# Reading the interface of a minibinder for ribosomal protein uL22

The target was the bacterial large ribosomal subunit protein uL22, and the binder was an 83-residue minibinder. All structures and binding effects here were computed, not measured, and may be mistaken.

Target sequence: MEKKALLKYTKIGPRKARRIADQIRKKTVDQALFFLGAMKNRQKAIEPIEKTLKSAVANLAVEQPNIDTEKLFVKEVLVDGGPMQKRIRPRAQGRAYSRLKRTSHITIIISD

Starting design: SPGELTEEDEEEIMEALMVLGEYAVEFMNKAKRMESEEKRADLEANLAKFLAEIEIISTSNDIEEIEAAKANAKELQQKMLKQ

In silico complex, binder last:
């Protein structure tokens, strides 16, 4: 039993996202949620990843009522580079806004 | 230098959370493998203290509190490795 969850346009660069992916890959979902919970306190951009994982578990449990959620684990975590945040509307001065940030797309597959 | 964490401090804190988090998982798995209820309960008690130290490292803005929690976590880590 697998559930795929996709998180697009996260405000985390691909390099840092891959470090996070490495930490949670092959862990039980509970262990992964522990990591994400602790790290999001230091980096709030991690919070959407935690939320996405929690939602995937909840959805799988609804779809498969007999599944043992304590045995669910993070089977795969794929990180792709996303677009930079380049769609910046000019402020009143037109040219004062130039801050660019890299984004990532993160695919999480959980399995029993 | 109380009260304000530098970018270097935040990076060191994140690295510590990653390392200690890996040990936390290892000890959770070790507890599941223990056949003795008494030994498992002992390990889980130390693991609970270890997780509490990780929580301090995760949430505190006081570098002295964080460094004390790191030291406490390392002591618990060494104890649990021997269990």
């Amino acid at each position: 039993m697998e559930k795929k969850a996709l998180l697009k346009y996260t405000k985390i660069g691909p390099r840092k996202a891959r470090r996070i992916a490495d930490q949670i890959r092959k862990k039980t979902v509970d262990q992964a949620l522990f990591f994400l919970g602790a790290m999001k306190n230091r980096q709030k951009a991690i919070e959407p990843i935690e939320k996405t994982l929690k939602s995937a578990v909840a959805n799988l449990a609804v779809e498969q009522p007999n599944i043992d959620t304590e045995k669910l684990f993070v089977k795969e975590v794929l990180v792709d580079g996303g677009p930079m945040q380049k769609r910046i509307r000019p402020r009143a001065q037109g040219r004062a806004y130039s801050r660019l940030k890299r984004t990532s797309h993160i695919t999480i597959i959980i399995s029993d | 230098s109380p009260g304000e964490l530098t970018e270097e401090d935040e990076e060191e804190i994140m690295e510590a959370l990653m390392v200690l988090g890996e040990y936390a998982v290892e000890f959770m798995n070790k507890a599941k493998r223990m056949e003795s209820e008494e030994k498992r309960a002992d390990l889980e008690a130390n693991l609970a203290k270890f997780l509490a130290e990780i929580e301090i490292i995760s949430t505190s803005n006081d570098i002295e509190e964080i460094e004390a929690a790191k030291a406490n976590a390392k002591e618990l880590q060494q104890k649990m490795l021997k269990q």

The binder began with two helices against a largely helical face of the target. On helix 1, E10, E15 and E22 formed salt bridges with the target's R42, R19 and K27, while M14, M18, A24 and V25 together covered a greasy patch made of the target's F34, F35 and M39. On helix 2, L51 and I54 also met F34, and the stretch from I57 to S60 hydrogen-bonded to the target's A38, N41 and R42.

## 1. N29M

N29M was predicted to bind worse than the starting design. On helix 1, asparagine had hydrogen-bonded to the target's Q31. Methionine only grazed it, so a polar contact was probably lost for little return.

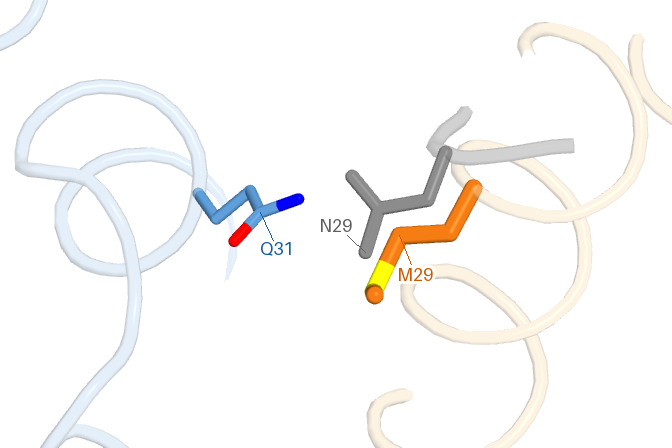
N29M beside the target's Q31, with the old side chain gray, the new one orange and target residues blue. Here and below, any dashes link polar atoms that lie close in one sampled model; the description keeps to bonds found in a majority of the models.

## 2. E10R+E15A+S60Y

E10R+E15A+S60Y ranked worse. The salt bridges to the target's R42 and R19 disappeared, as did the backbone hydrogen bond from the binder's loop position 60 to R42. Removing acids from a basic surface plausibly hurt, though no single mutation can be blamed.

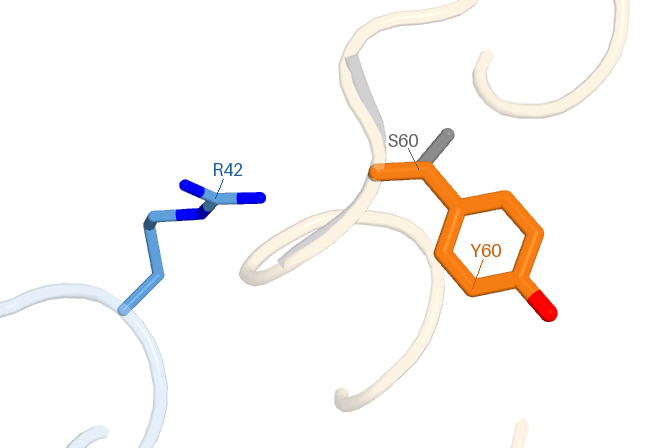
S60Y near the target's R42, with the old binder laid onto the new pose.

## 3. E15W+G21W+V25N

E15W+G21W+V25N came out far behind in the prediction. W15 leaned on the target's R19 without a salt bridge, and N25 lost valine's contacts with the target's Q31 and F35. W21 reached F34 and F35, but the binder's A24 left F34, suggesting that the added bulk pushed the helix aside.

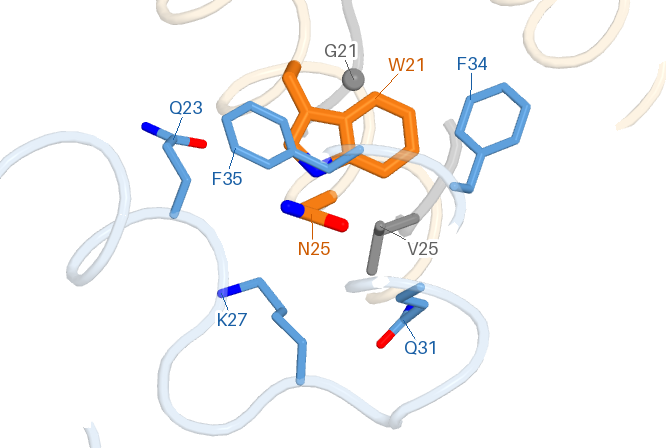
G21W and V25N with the target's Q23, K27, Q31, F34 and F35.

## 4. E15D+E22D+S58E

E15D+E22D+S58E was predicted to bind much more weakly. Both aspartates kept their salt bridges, although the shorter D22 no longer reached the target's F35. E58 gained hydrogen bonds to the target's backbone at K40 and N41 but lost serine's bond to A38. The contacts do not clearly explain so large a drop.

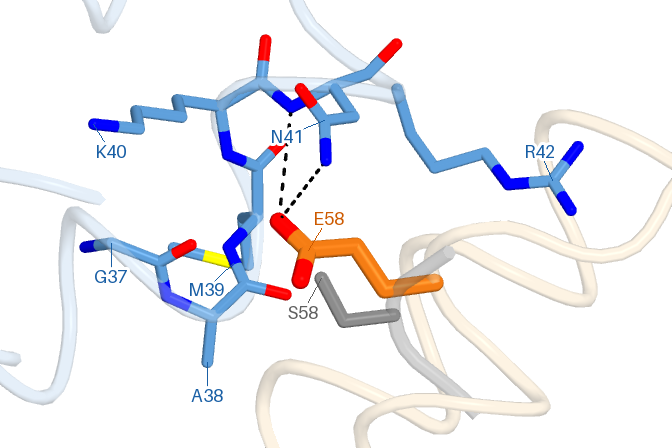
S58E beside the target's G37 through R42.

## 5. L5I+I13D+E15Q

L5I+I13D+E15Q ranked far worse. The complex could not be modelled reliably, leaving no new contacts to read. Previously, the binder's L5 had brushed the target's R42, I13 had rested against it, and E15 had paired with R19. Losing both a hydrophobic side chain and a salt bridge may have been too much.

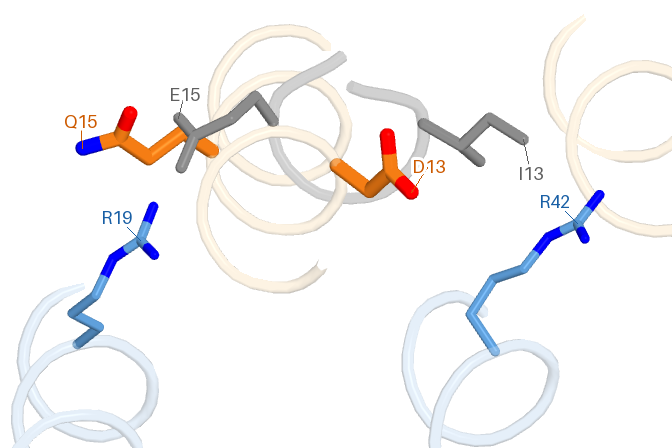
I13D and E15Q near the target's R19 and R42, with the variant laid onto the earlier pose.

## 6. E7D

E7D left predicted binding about the same. Neither acid at this early helix 1 position made a lasting contact with the target, so the starting design remained the best design so far.

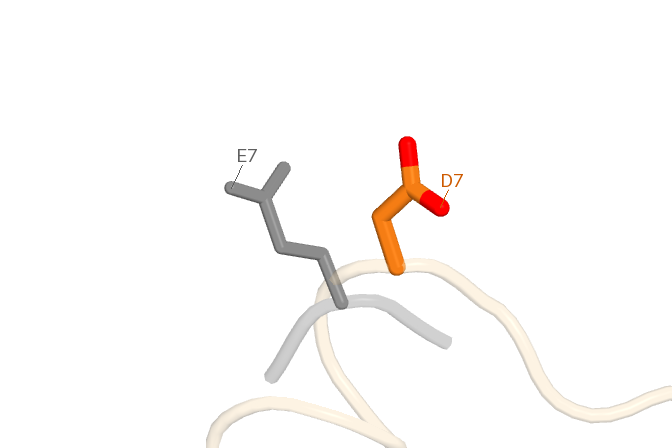
E7D, with no target residue near enough to draw.

## 7. E15S

E15S was predicted to destabilize the complex. Short, neutral serine hardly reached the target's R19, where glutamate had formed a salt bridge. Made alone, this mutation suggested that the bridge mattered in the starting pose.

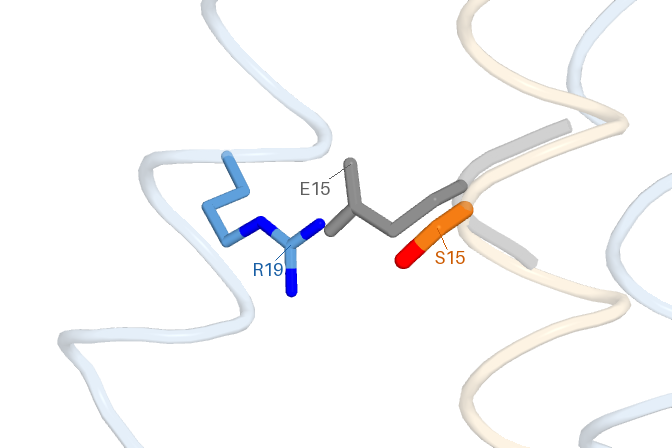
E15S beside the target's R19.

## 8. I57T

I57T came out behind in the prediction. Position 57, on helix 2, lost its hydrogen bond to the target's R42. Because that bond used the binder's backbone, the effect was probably indirect, perhaps through threonine's poorer fit in a helix.

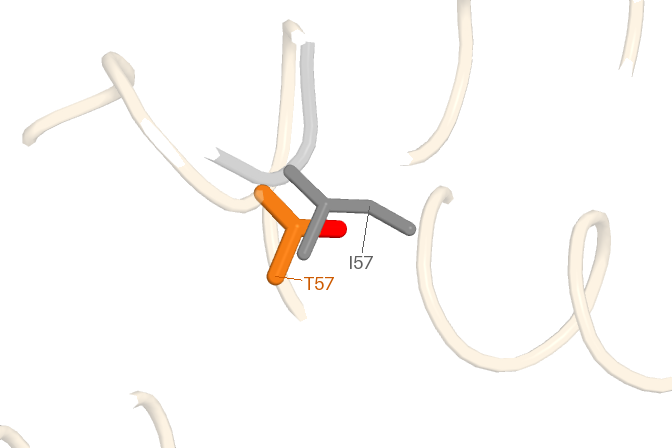
I57T, with no target residue close enough to appear.

## 9. E11Y

E11Y was predicted to bind far more tightly and became the best design so far. E11, on helix 1, had had no regular partner, whereas tyrosine lay against the target's R19. Aromatic rings suit arginine's flat, charged group.

The pose also shifted. The binder's M14 left the target's R42 for Q23 and F35, L17 reached A38, and E15 and M18 let go of R19. The gain may reflect this reseating as much as the ring itself.

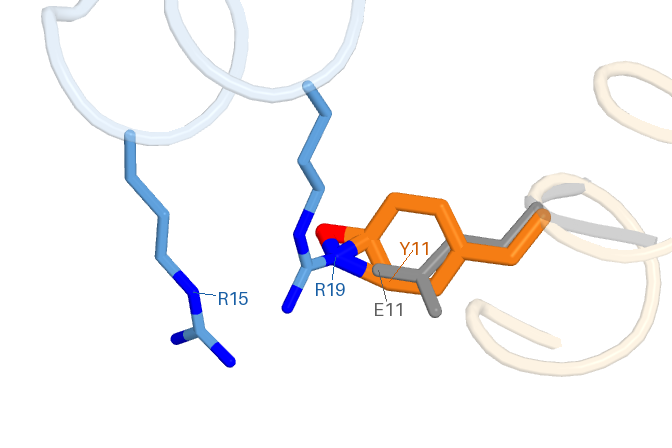
E11Y with the target's R15 and R19, with the old binder laid onto the new pose.

## 10. N29M

N29M, now added to E11Y, ranked about level with it. In the shifted pose N29 had no hydrogen bond to lose, and methionine merely skimmed the target's E70. That likely explains why a mutation that hurt in design 1 was harmless here.

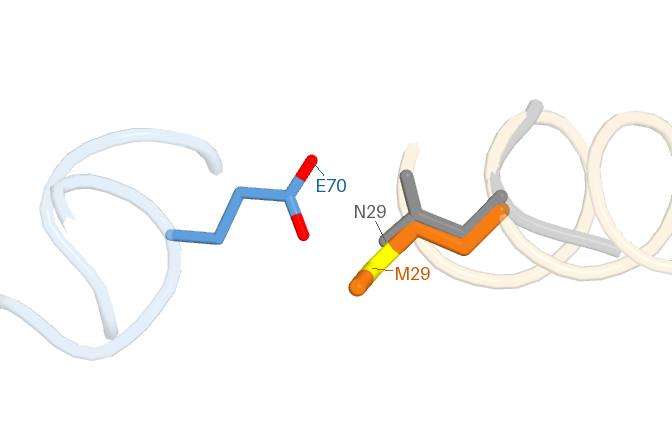
N29M near the target's E70.

## 11. G21W

G21W was predicted to bind far worse than E11Y alone. Glycine had just brushed the target's F34, while tryptophan pressed against Q31, F34 and F35. The pose moved, separating the binder's Y11 from R19 and M14 from Q23 and F35. As in design 3, the ring seemed too large for the gap.

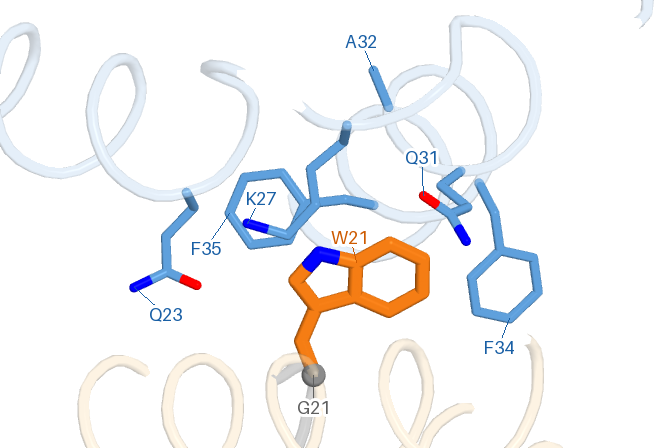
G21W among the target's Q23, K27, Q31, A32, F34 and F35, with the old binder laid onto the new pose.

## 12. Y11R+M14W+E26D

Y11R+M14W+E26D fell far behind in the prediction. R11 lost tyrosine's contact with the target's R19, as might be expected of like charges, and D26 scarcely met the target's Q31. W14 added K16 and I20 but dropped Q23, while the binder's M18 lost K27 and Q31. Either repulsion or crowding could have contributed.

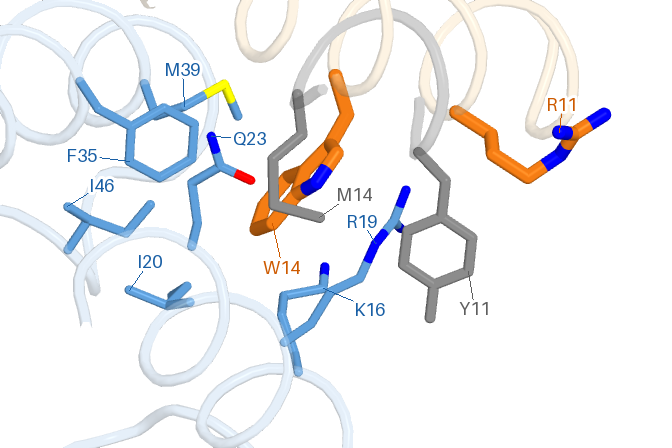
M14W and Y11R with the target's K16, R19, I20, Q23, F35, M39 and I46.

## 13. E10W

E10W made little difference to predicted binding and was not kept. It exchanged a salt bridge to the target's R42 for contacts with K16 and M39, apparently an even trade.

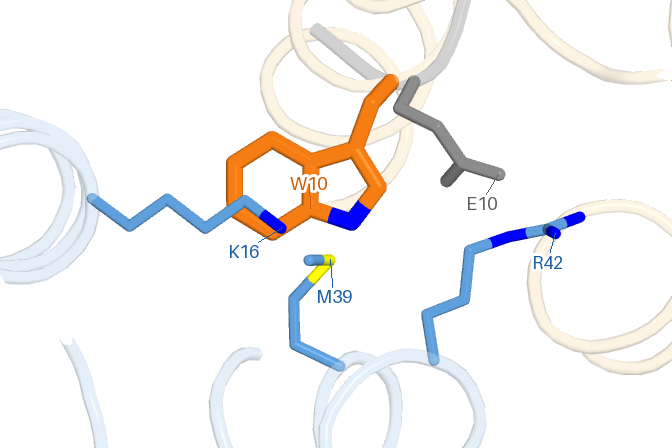
E10W with the target's K16, M39 and R42.

## 14. S58N

S58N was predicted to destabilize the complex greatly. Serine, on helix 2, had touched the target's A38 and hydrogen-bonded to N41. Asparagine bonded to the backbones of A38, N41 and R42, but the binder's Y11 lost R19 and M14 lost Q23 and F35. The extra local bonds seem to have cost the favorable seating of helix 1.

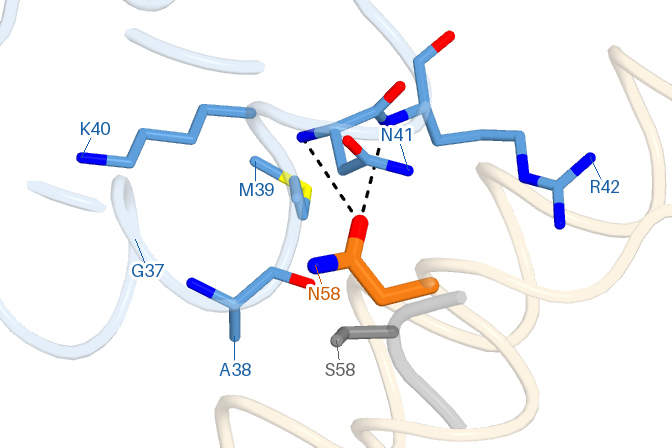
S58N alongside the target's G37 through R42.

## 15. E15L+E22M+E26Q

E15L+E22M+E26Q ranked better than E11Y alone and became the best design so far. Position 15 still only grazed the target's Q23, and position 26 stayed free. M22 kept its contacts with the target's K27 and Q31 without the salt bridge to K27. The contacts do not explain the gain, though E15, already parted from R19, had no bridge to lose.

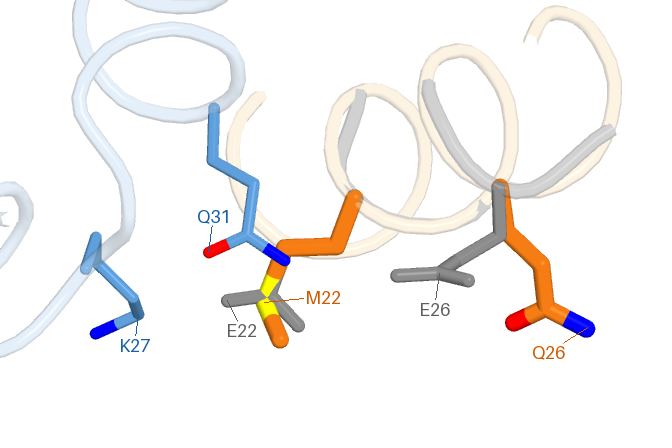
E22M and E26Q near the target's K27 and Q31.

## 16. E7S+V25I+E55K

E7S+V25I+E55K was predicted to bind about as well as design 15 and was not kept. S7 gave up a salt bridge that E7 now made with the target's R15. I25 met the target's D30, Q31 and F34 as valine had, and position 55 stayed at the fringe of N41.

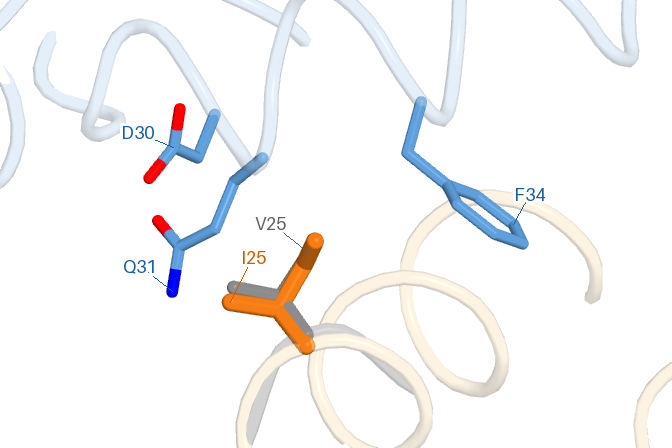
V25I with the target's D30, Q31 and F34.

## The final design and what the target wants

The best overall was design 15, carrying E11Y+E15L+E22M+E26Q. It ranked far better than the start, with a confidently predicted interface.

Final design: SPGELTEEDEYEIMLALMVLGMYAVQFMNKAKRMESEEKRADLEANLAKFLAEIEIISTSNDIEEIEAAKANAKELQQKMLKQ

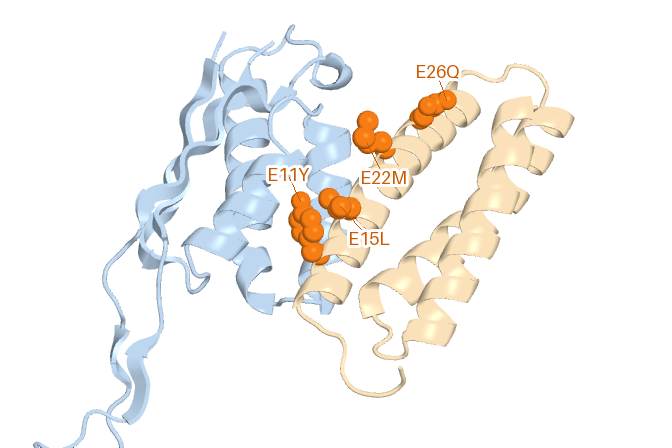
The final complex, with the target pale blue, the binder pale orange and mutated side chains as orange spheres.

The predictions favor tyrosine at binder position 11, against the target's R19, and a hydrophobic core over the target's F34, F35 and M39. The binder's M14, L17, M18, A24, V25, M28, L51 and I54 supplied that core, though none was tested alone. They also favor glycine at 21, serine at 58 beside the target's A38 and N41, and isoleucine at 57, whose backbone bonded to R42.

Edge charges appeared more flexible. The binder's E7, E10 and R33 paired with the target's R15, R42 and E70, but the first two could be replaced with little predicted effect. Once Y11 was present, neutral residues at 15, 22 and 26 were favored as a set.

The predictions argue against tryptophan at 21, asparagine at 58, and mutations that pull Y11 from the target's R19, even when they add contacts elsewhere.